# Residue replacements in an antibody Fv against an RNA methyltransferase

The target, an RNA methyltransferase from Microbacterium: MLENPRSPRVRAVAKLTKRSARTETGLFLLEGPQAVREALSYRPEAIVELFATPTAWDKHGDLRQAAAGADVRFEYVTEFVLAAMADTVTPQGVVAVARQTPTSVREIFAASPRLVAICEEVRDPGNLGTIIRAADATGADAVVLTGRTVDLYNPKVVRSTTGSLFHLPVSVGGELADVVERAHAAGLQVVAADVKGDD

The starting Fv, numbered sequentially along its heavy (H:) and light (L:) chains: VH: QVQLKESGPGLVQPSQTLSLTCTVSGFSLTDYGVNWVRQATGRGLEWMGGVWYSGNTKYNSALKSRLTITRDTSKSQVFLKMHSLQSEDTATYYCAREGTLDGIGPFGMDAWGQGTTVTVSS VL: DIQMTQSPASLSASLGETVTIECRASEDVYNYLAWYQQKPGKSPQLLIYNAKNLHTGVPSRFSGSGSGTQYSLKINSLQSEDVASYFCQHYRRQPWTFGGGTKLELK

All structures and outcomes below were computationally predicted, not measured.

## H:p.Lys58Arg

In the computational screen, H:p.Lys58Arg was predicted to leave binding essentially unchanged. In CDR-H2, H:Lys58 had packed against target Asp71 and formed a salt bridge with it. Arginine kept both and added a hydrogen bond to the Asp71 backbone, but brought its positive charge against target Arg73, perhaps cancelling the benefit. The starting Fv remained the working design.

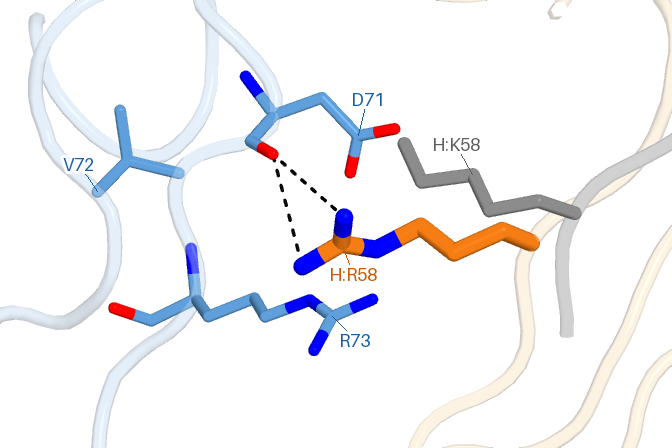
H:p.Lys58Arg near Asp71 and Arg73, with the old side chain gray, the new one orange and target residues blue. Only one of the repeated predictions is pictured each time, with dashes for its possible hydrogen bonds; the text counts only contacts that most of the models share.

## H:p.Phe107Tyr and L:p.Tyr32Gln

The candidate combining H:p.Phe107Tyr and L:p.Tyr32Gln showed a predicted gain in affinity. In CDR-H3, tyrosine preserved phenylalanine's packing on target Thr25 and Leu27 and added a hydrogen bond to the Thr25 backbone, while L:Asn50 lost its own. In CDR-L1, glutamine still packed on target Arg99, exchanging hydrogen bonds to the Arg99 and Gln100 backbone for one to Arg99. Neither replacement could be credited alone, and both entered the working design.

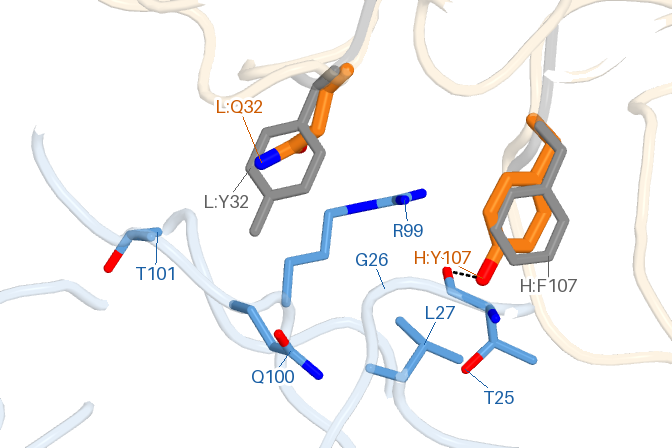
H:p.Phe107Tyr and L:p.Tyr32Gln with target Thr25, Leu27, Arg99 and Gln100.

## H:p.Gly103Ser

Against the target, H:p.Gly103Ser made for a worse predicted binder and was dropped. Both residues hydrogen-bonded to target Arg9 through their backbone, so contacts did not explain the loss. CDR-H3 may have needed glycine's flexibility here.

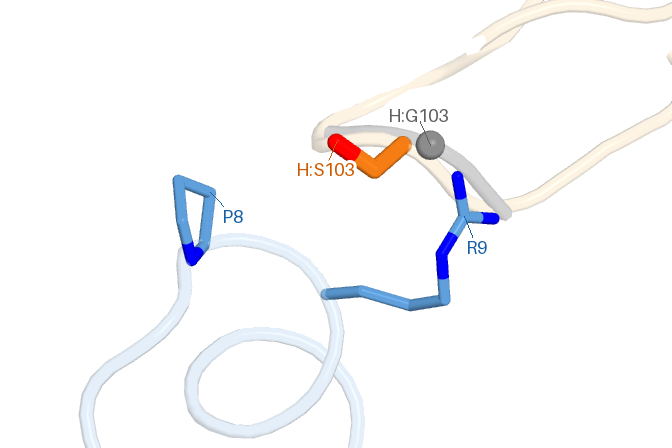
H:p.Gly103Ser beside target Pro8 and Arg9.

## H:p.Tyr53Phe and H:p.Gly105Asn

Together, H:p.Tyr53Phe and H:p.Gly105Asn greatly weakened the modelled interaction, and no reliable complex emerged. H:Tyr53 had packed on target Arg9 and Glu49 and hydrogen-bonded to Glu49, which phenylalanine's side chain cannot do. H:Gly105 had only grazed target Val48, Arg73 and Arg99, where asparagine might have lacked room. Either could have been responsible, and neither was kept.

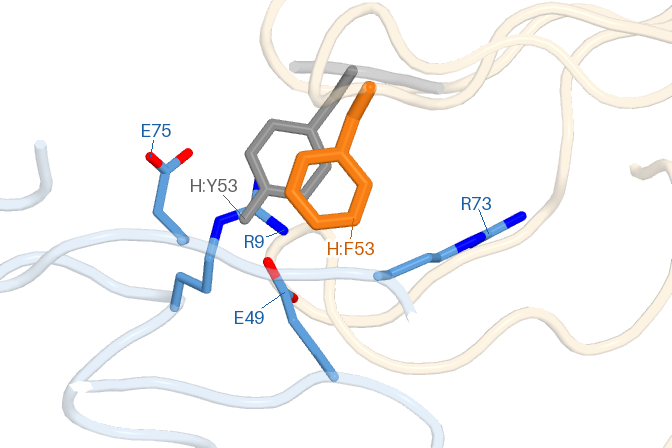
H:p.Tyr53Phe laid onto the earlier design's pose, with target Arg9, Glu49, Arg73 and Glu75.

## L:p.Tyr91Phe

With L:p.Tyr91Phe in place, predicted binding was far weaker than for the working design. L:Tyr91, in CDR-L3, had packed on target Arg99, but the candidate could not be placed with confidence. Only a hydroxyl had been removed, and it had no evident target partner, so it may have helped organize the Fv's loops. Tyrosine stayed.

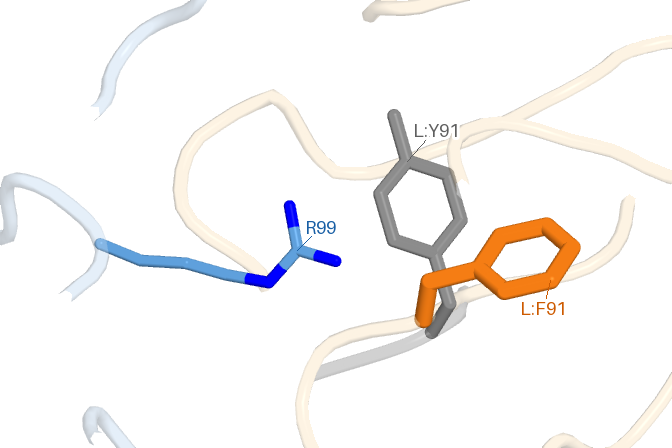
L:p.Tyr91Phe beside target Arg99.

## L:p.Tyr30Arg

L:p.Tyr30Arg was predicted to weaken binding sharply and was discarded. The CDR-L1 tyrosine had rested on target Thr101 and Pro102. Arginine kept only Thr101 and came near the like charge of target Arg43, while H:Tyr107 lost its packing on Thr25. A neutral ring apparently suited this loop better than a flexible cation.

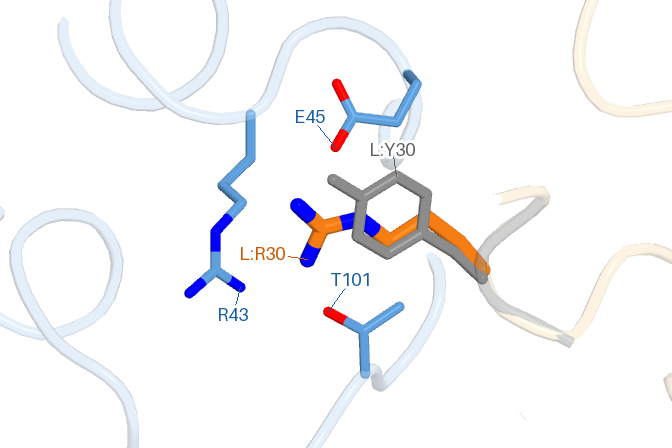
L:p.Tyr30Arg with target Arg43, Glu45 and Thr101, the old binder laid onto the new pose.

## H:p.Pro106Phe and L:p.Tyr30Leu

Pairing H:p.Pro106Phe with L:p.Tyr30Leu gave a loss in computed affinity. The backbone of H:Pro106 had hydrogen-bonded to target Arg99, which phenylalanine merely brushed, and L:Tyr91 also lost its packing there. Leucine, like arginine before it, reached target Thr101 but not Pro102. Either loosened patch could have mattered, and neither replacement was retained.

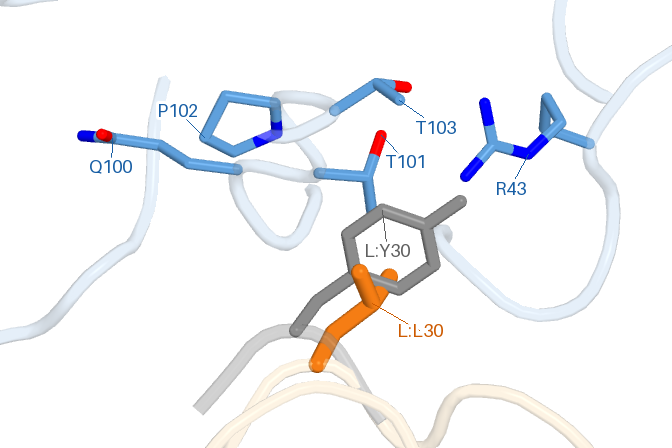
L:p.Tyr30Leu with target Thr101, Pro102 and neighboring residues.

## H:p.Trp52Glu

H:p.Trp52Glu made for a much worse predicted binder and was rejected. The CDR-H2 tryptophan had packed on target Glu49 and Arg73. Glutamate formed a salt bridge with Arg73 but lost Glu49, while H:Lys58 left Asp71 and approached Arg73's like charge. An ion pair seemed a poor substitute for an aromatic face, particularly near an acidic target residue.

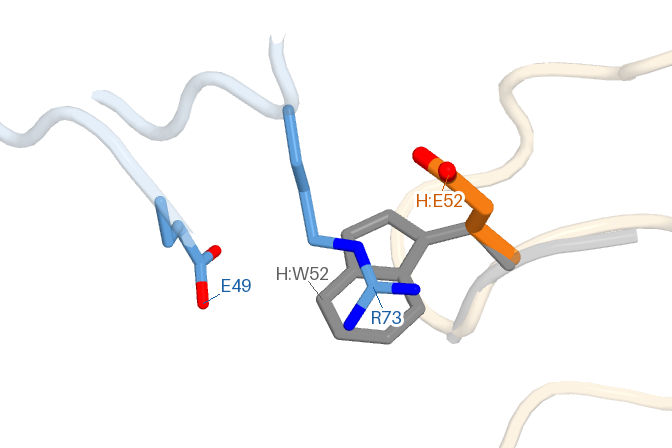
H:p.Trp52Glu with target Glu49 and Arg73.

## H:p.Tyr107Leu and L:p.Asn53Tyr

The combination of H:p.Tyr107Leu and L:p.Asn53Tyr severely weakened the predicted interaction, leaving the binding position uncertain. Leucine lacked the ring and hydroxyl that had engaged target Thr25 and Leu27. In CDR-L2, tyrosine added bulk where asparagine had scarcely reached target Glu24. Their effects could not be separated, and both were dropped.

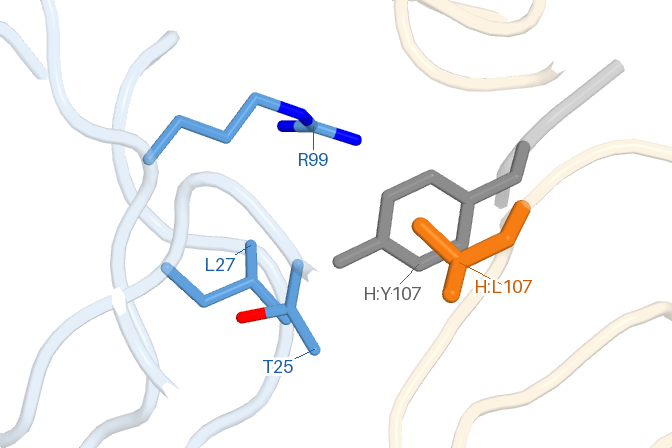
H:p.Tyr107Leu with target Thr25, Leu27 and Arg99.

## H:p.Gly105Ser and L:p.Tyr91Val

With H:p.Gly105Ser and L:p.Tyr91Val, computed binding was far weaker, and no dependable pose was found. Serine added a side chain near target Val48 and Arg99, while valine removed the ring that had packed on Arg99. Since even phenylalanine had been poorly tolerated at L:91, valine might have sufficed for the loss. Neither was kept.

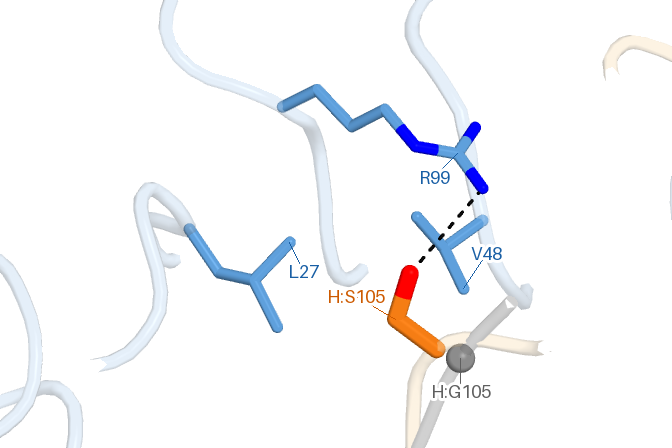
H:p.Gly105Ser with target Leu27, Val48 and Arg99.

## H:p.Ser54Asp and L:p.Tyr91Phe

H:p.Ser54Asp with L:p.Tyr91Phe was predicted to weaken binding greatly, with no credible complex, and was set aside. H:Ser54 had lain at the edge of target Glu75, which might repel aspartate. However, L:p.Tyr91Phe alone had caused a large loss, so little could be learned about H:54.

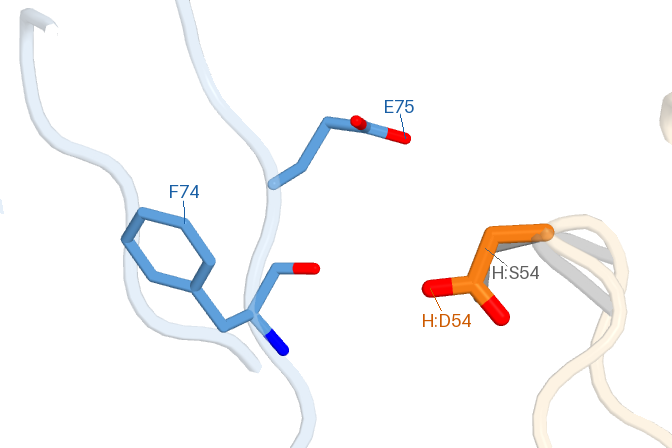
H:p.Ser54Asp laid onto the earlier design's pose, with target Phe74 and Glu75.

## H:p.Trp52Asp and L:p.Tyr30Lys

The candidate carrying H:p.Trp52Asp and L:p.Tyr30Lys showed a large loss in predicted affinity and could not be positioned reliably. Charges replaced the rings that had covered target Glu49 and Arg73 on one side and Thr101 and Pro102 on the other. This echoed the single charged replacements at both positions, and the working design stood.

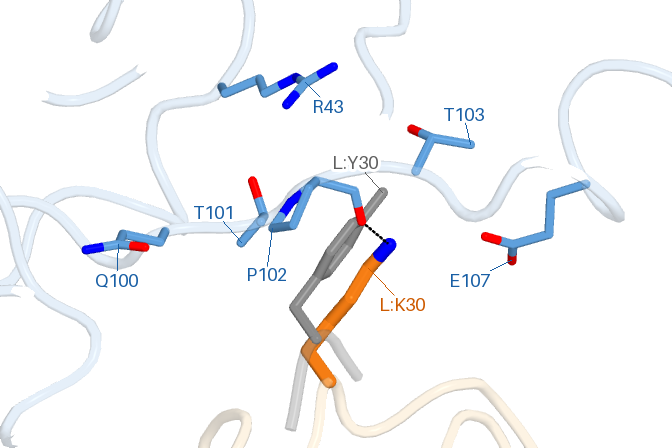
L:p.Tyr30Lys with target Arg43, Thr101, Pro102 and Glu107.

## H:p.Gly99Tyr

H:p.Gly99Tyr made for a better predicted binder and joined the working design. Neither residue at this CDR-H3 position touched the target consistently. Elsewhere, H:Lys58 moved from target Asp71 to Arg73, and H:Ile104 lost its packing on Val13. These contacts did not explain the gain, though tyrosine may have steadied the loop.

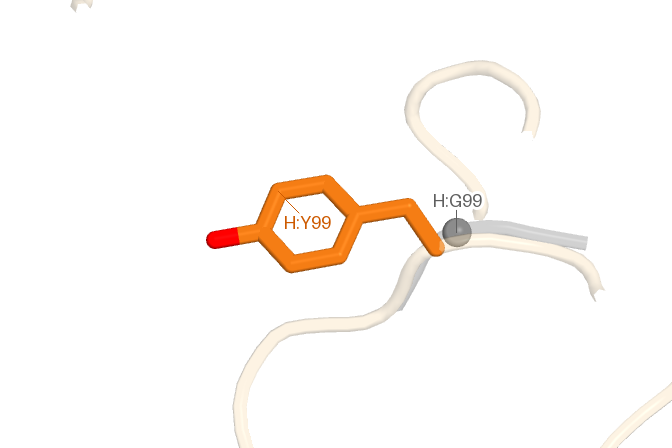
H:p.Gly99Tyr, with no target residue close enough to be drawn.

## H:p.Trp52Tyr and H:p.Asn56Gln

Together, H:p.Trp52Tyr and H:p.Asn56Gln strengthened the modelled interaction, and both were carried forward. Tyrosine kept an aromatic face on target Arg73. Asparagine had only skimmed Arg73 and Phe74, whereas the longer glutamine packed on Arg73 and hydrogen-bonded to the Phe74 backbone. The H:Gly105 backbone also gained a hydrogen bond to Arg73, while H:Lys58 withdrew its like charge and H:Glu98 lost its salt bridge there. A better fit around Arg73 probably helped, though neither replacement was tested alone.

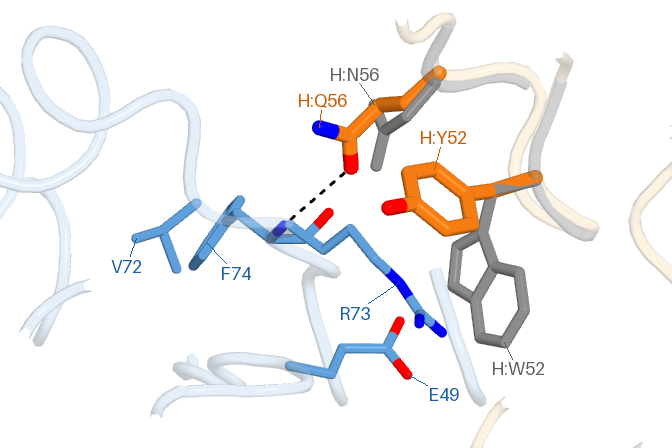
H:p.Trp52Tyr and H:p.Asn56Gln with target Glu49, Arg73 and Phe74.

## H:p.Tyr107Arg

With H:p.Tyr107Arg in place, predicted binding was much weaker, and no convincing pose remained. Tyrosine had packed on target Thr25 and hydrogen-bonded to its backbone. Arginine, like leucine earlier, lacked the ring this site seemed to prefer, and target Arg99 might also have repelled it. Tyrosine was retained.

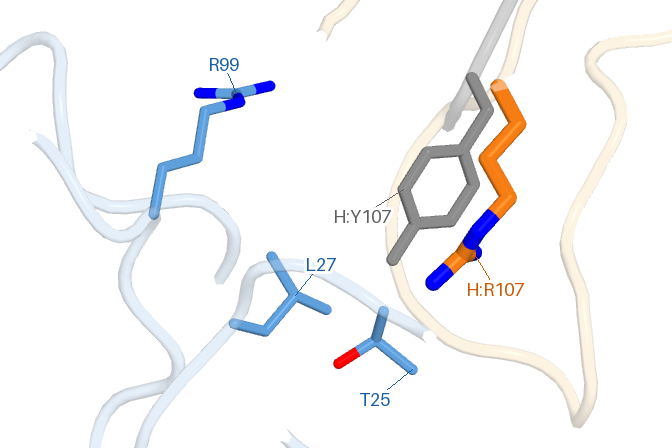
H:p.Tyr107Arg with target Thr25, Leu27 and Arg99.

## L:p.Arg92Thr

L:p.Arg92Thr was predicted to leave binding about the same and was not adopted. The CDR-L3 arginine had packed on target Glu45 and formed a salt bridge, whereas threonine hardly reached it. L:Gln32 meanwhile gained a hydrogen bond to the target's Gln100 backbone. Either this compensated, or the salt bridge had contributed little.

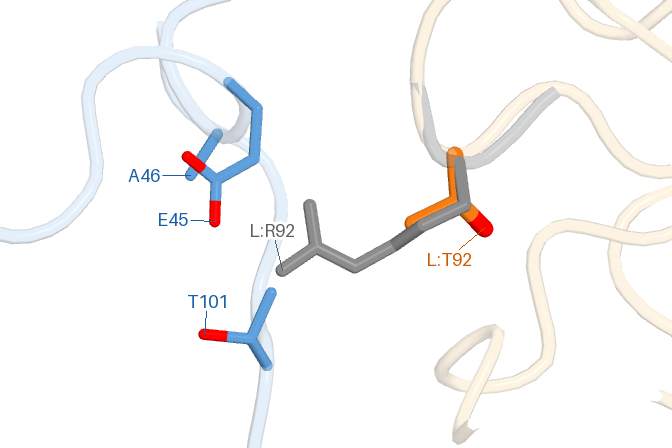
L:p.Arg92Thr with target Glu45, Ala46 and Thr101.

## The resulting design and the target's preferences

The best design carried H:p.Trp52Tyr, H:p.Asn56Gln, H:p.Gly99Tyr, H:p.Phe107Tyr and L:p.Tyr32Gln. It was predicted to bind far better than the starting Fv, with a confidently modelled interface.

Its sequence: VH: QVQLKESGPGLVQPSQTLSLTCTVSGFSLTDYGVNWVRQATGRGLEWMGGVYYSGQTKYNSALKSRLTITRDTSKSQVFLKMHSLQSEDTATYYCAREYTLDGIGPYGMDAWGQGTTVTVSS VL: DIQMTQSPASLSASLGETVTIECRASEDVYNQLAWYQQKPGKSPQLLIYNAKNLHTGVPSRFSGSGSGTQYSLKINSLQSEDVASYFCQHYRRQPWTFGGGTKLELK

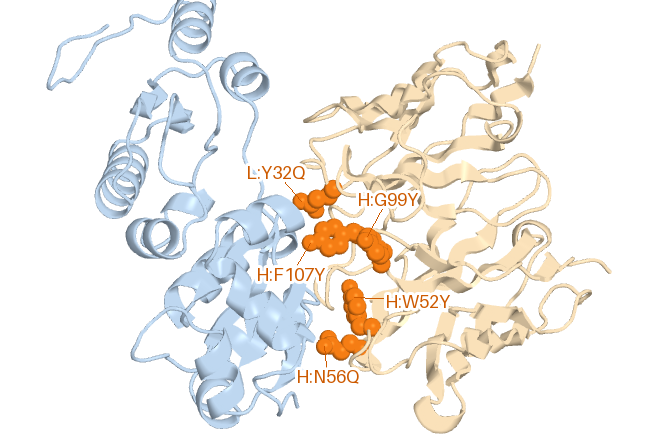
The whole final complex, with the target pale blue, the binder pale orange and side chains that differ from the start as orange spheres.

The predictions favored aromatic side chains at the main contacts: H:52 against target Arg73, H:107 against Thr25, L:30 against Thr101 and Pro102, and specifically tyrosine at L:91 against Arg99. Glutamines at H:56 and L:32 offered neutral, polar contacts with the target's arginines, although each arrived with another replacement. Tyrosine was also favored at H:99, apparently indirectly.

Glycine was preferred at H:103, whose backbone met target Arg9. H:Tyr53 against Arg9 and Glu49, and H:Gly105 and H:Pro106 with their backbone bonds to Arg73 and Arg99, seemed worth preserving, though they were changed only in pairs.

Salt bridges to Asp71, Arg73 and Glu45 appeared dispensable. What the predictions most consistently disfavored was removing the hydroxyl of L:Tyr91 or exchanging a contacting ring for a charged side chain, even one that gained a salt bridge.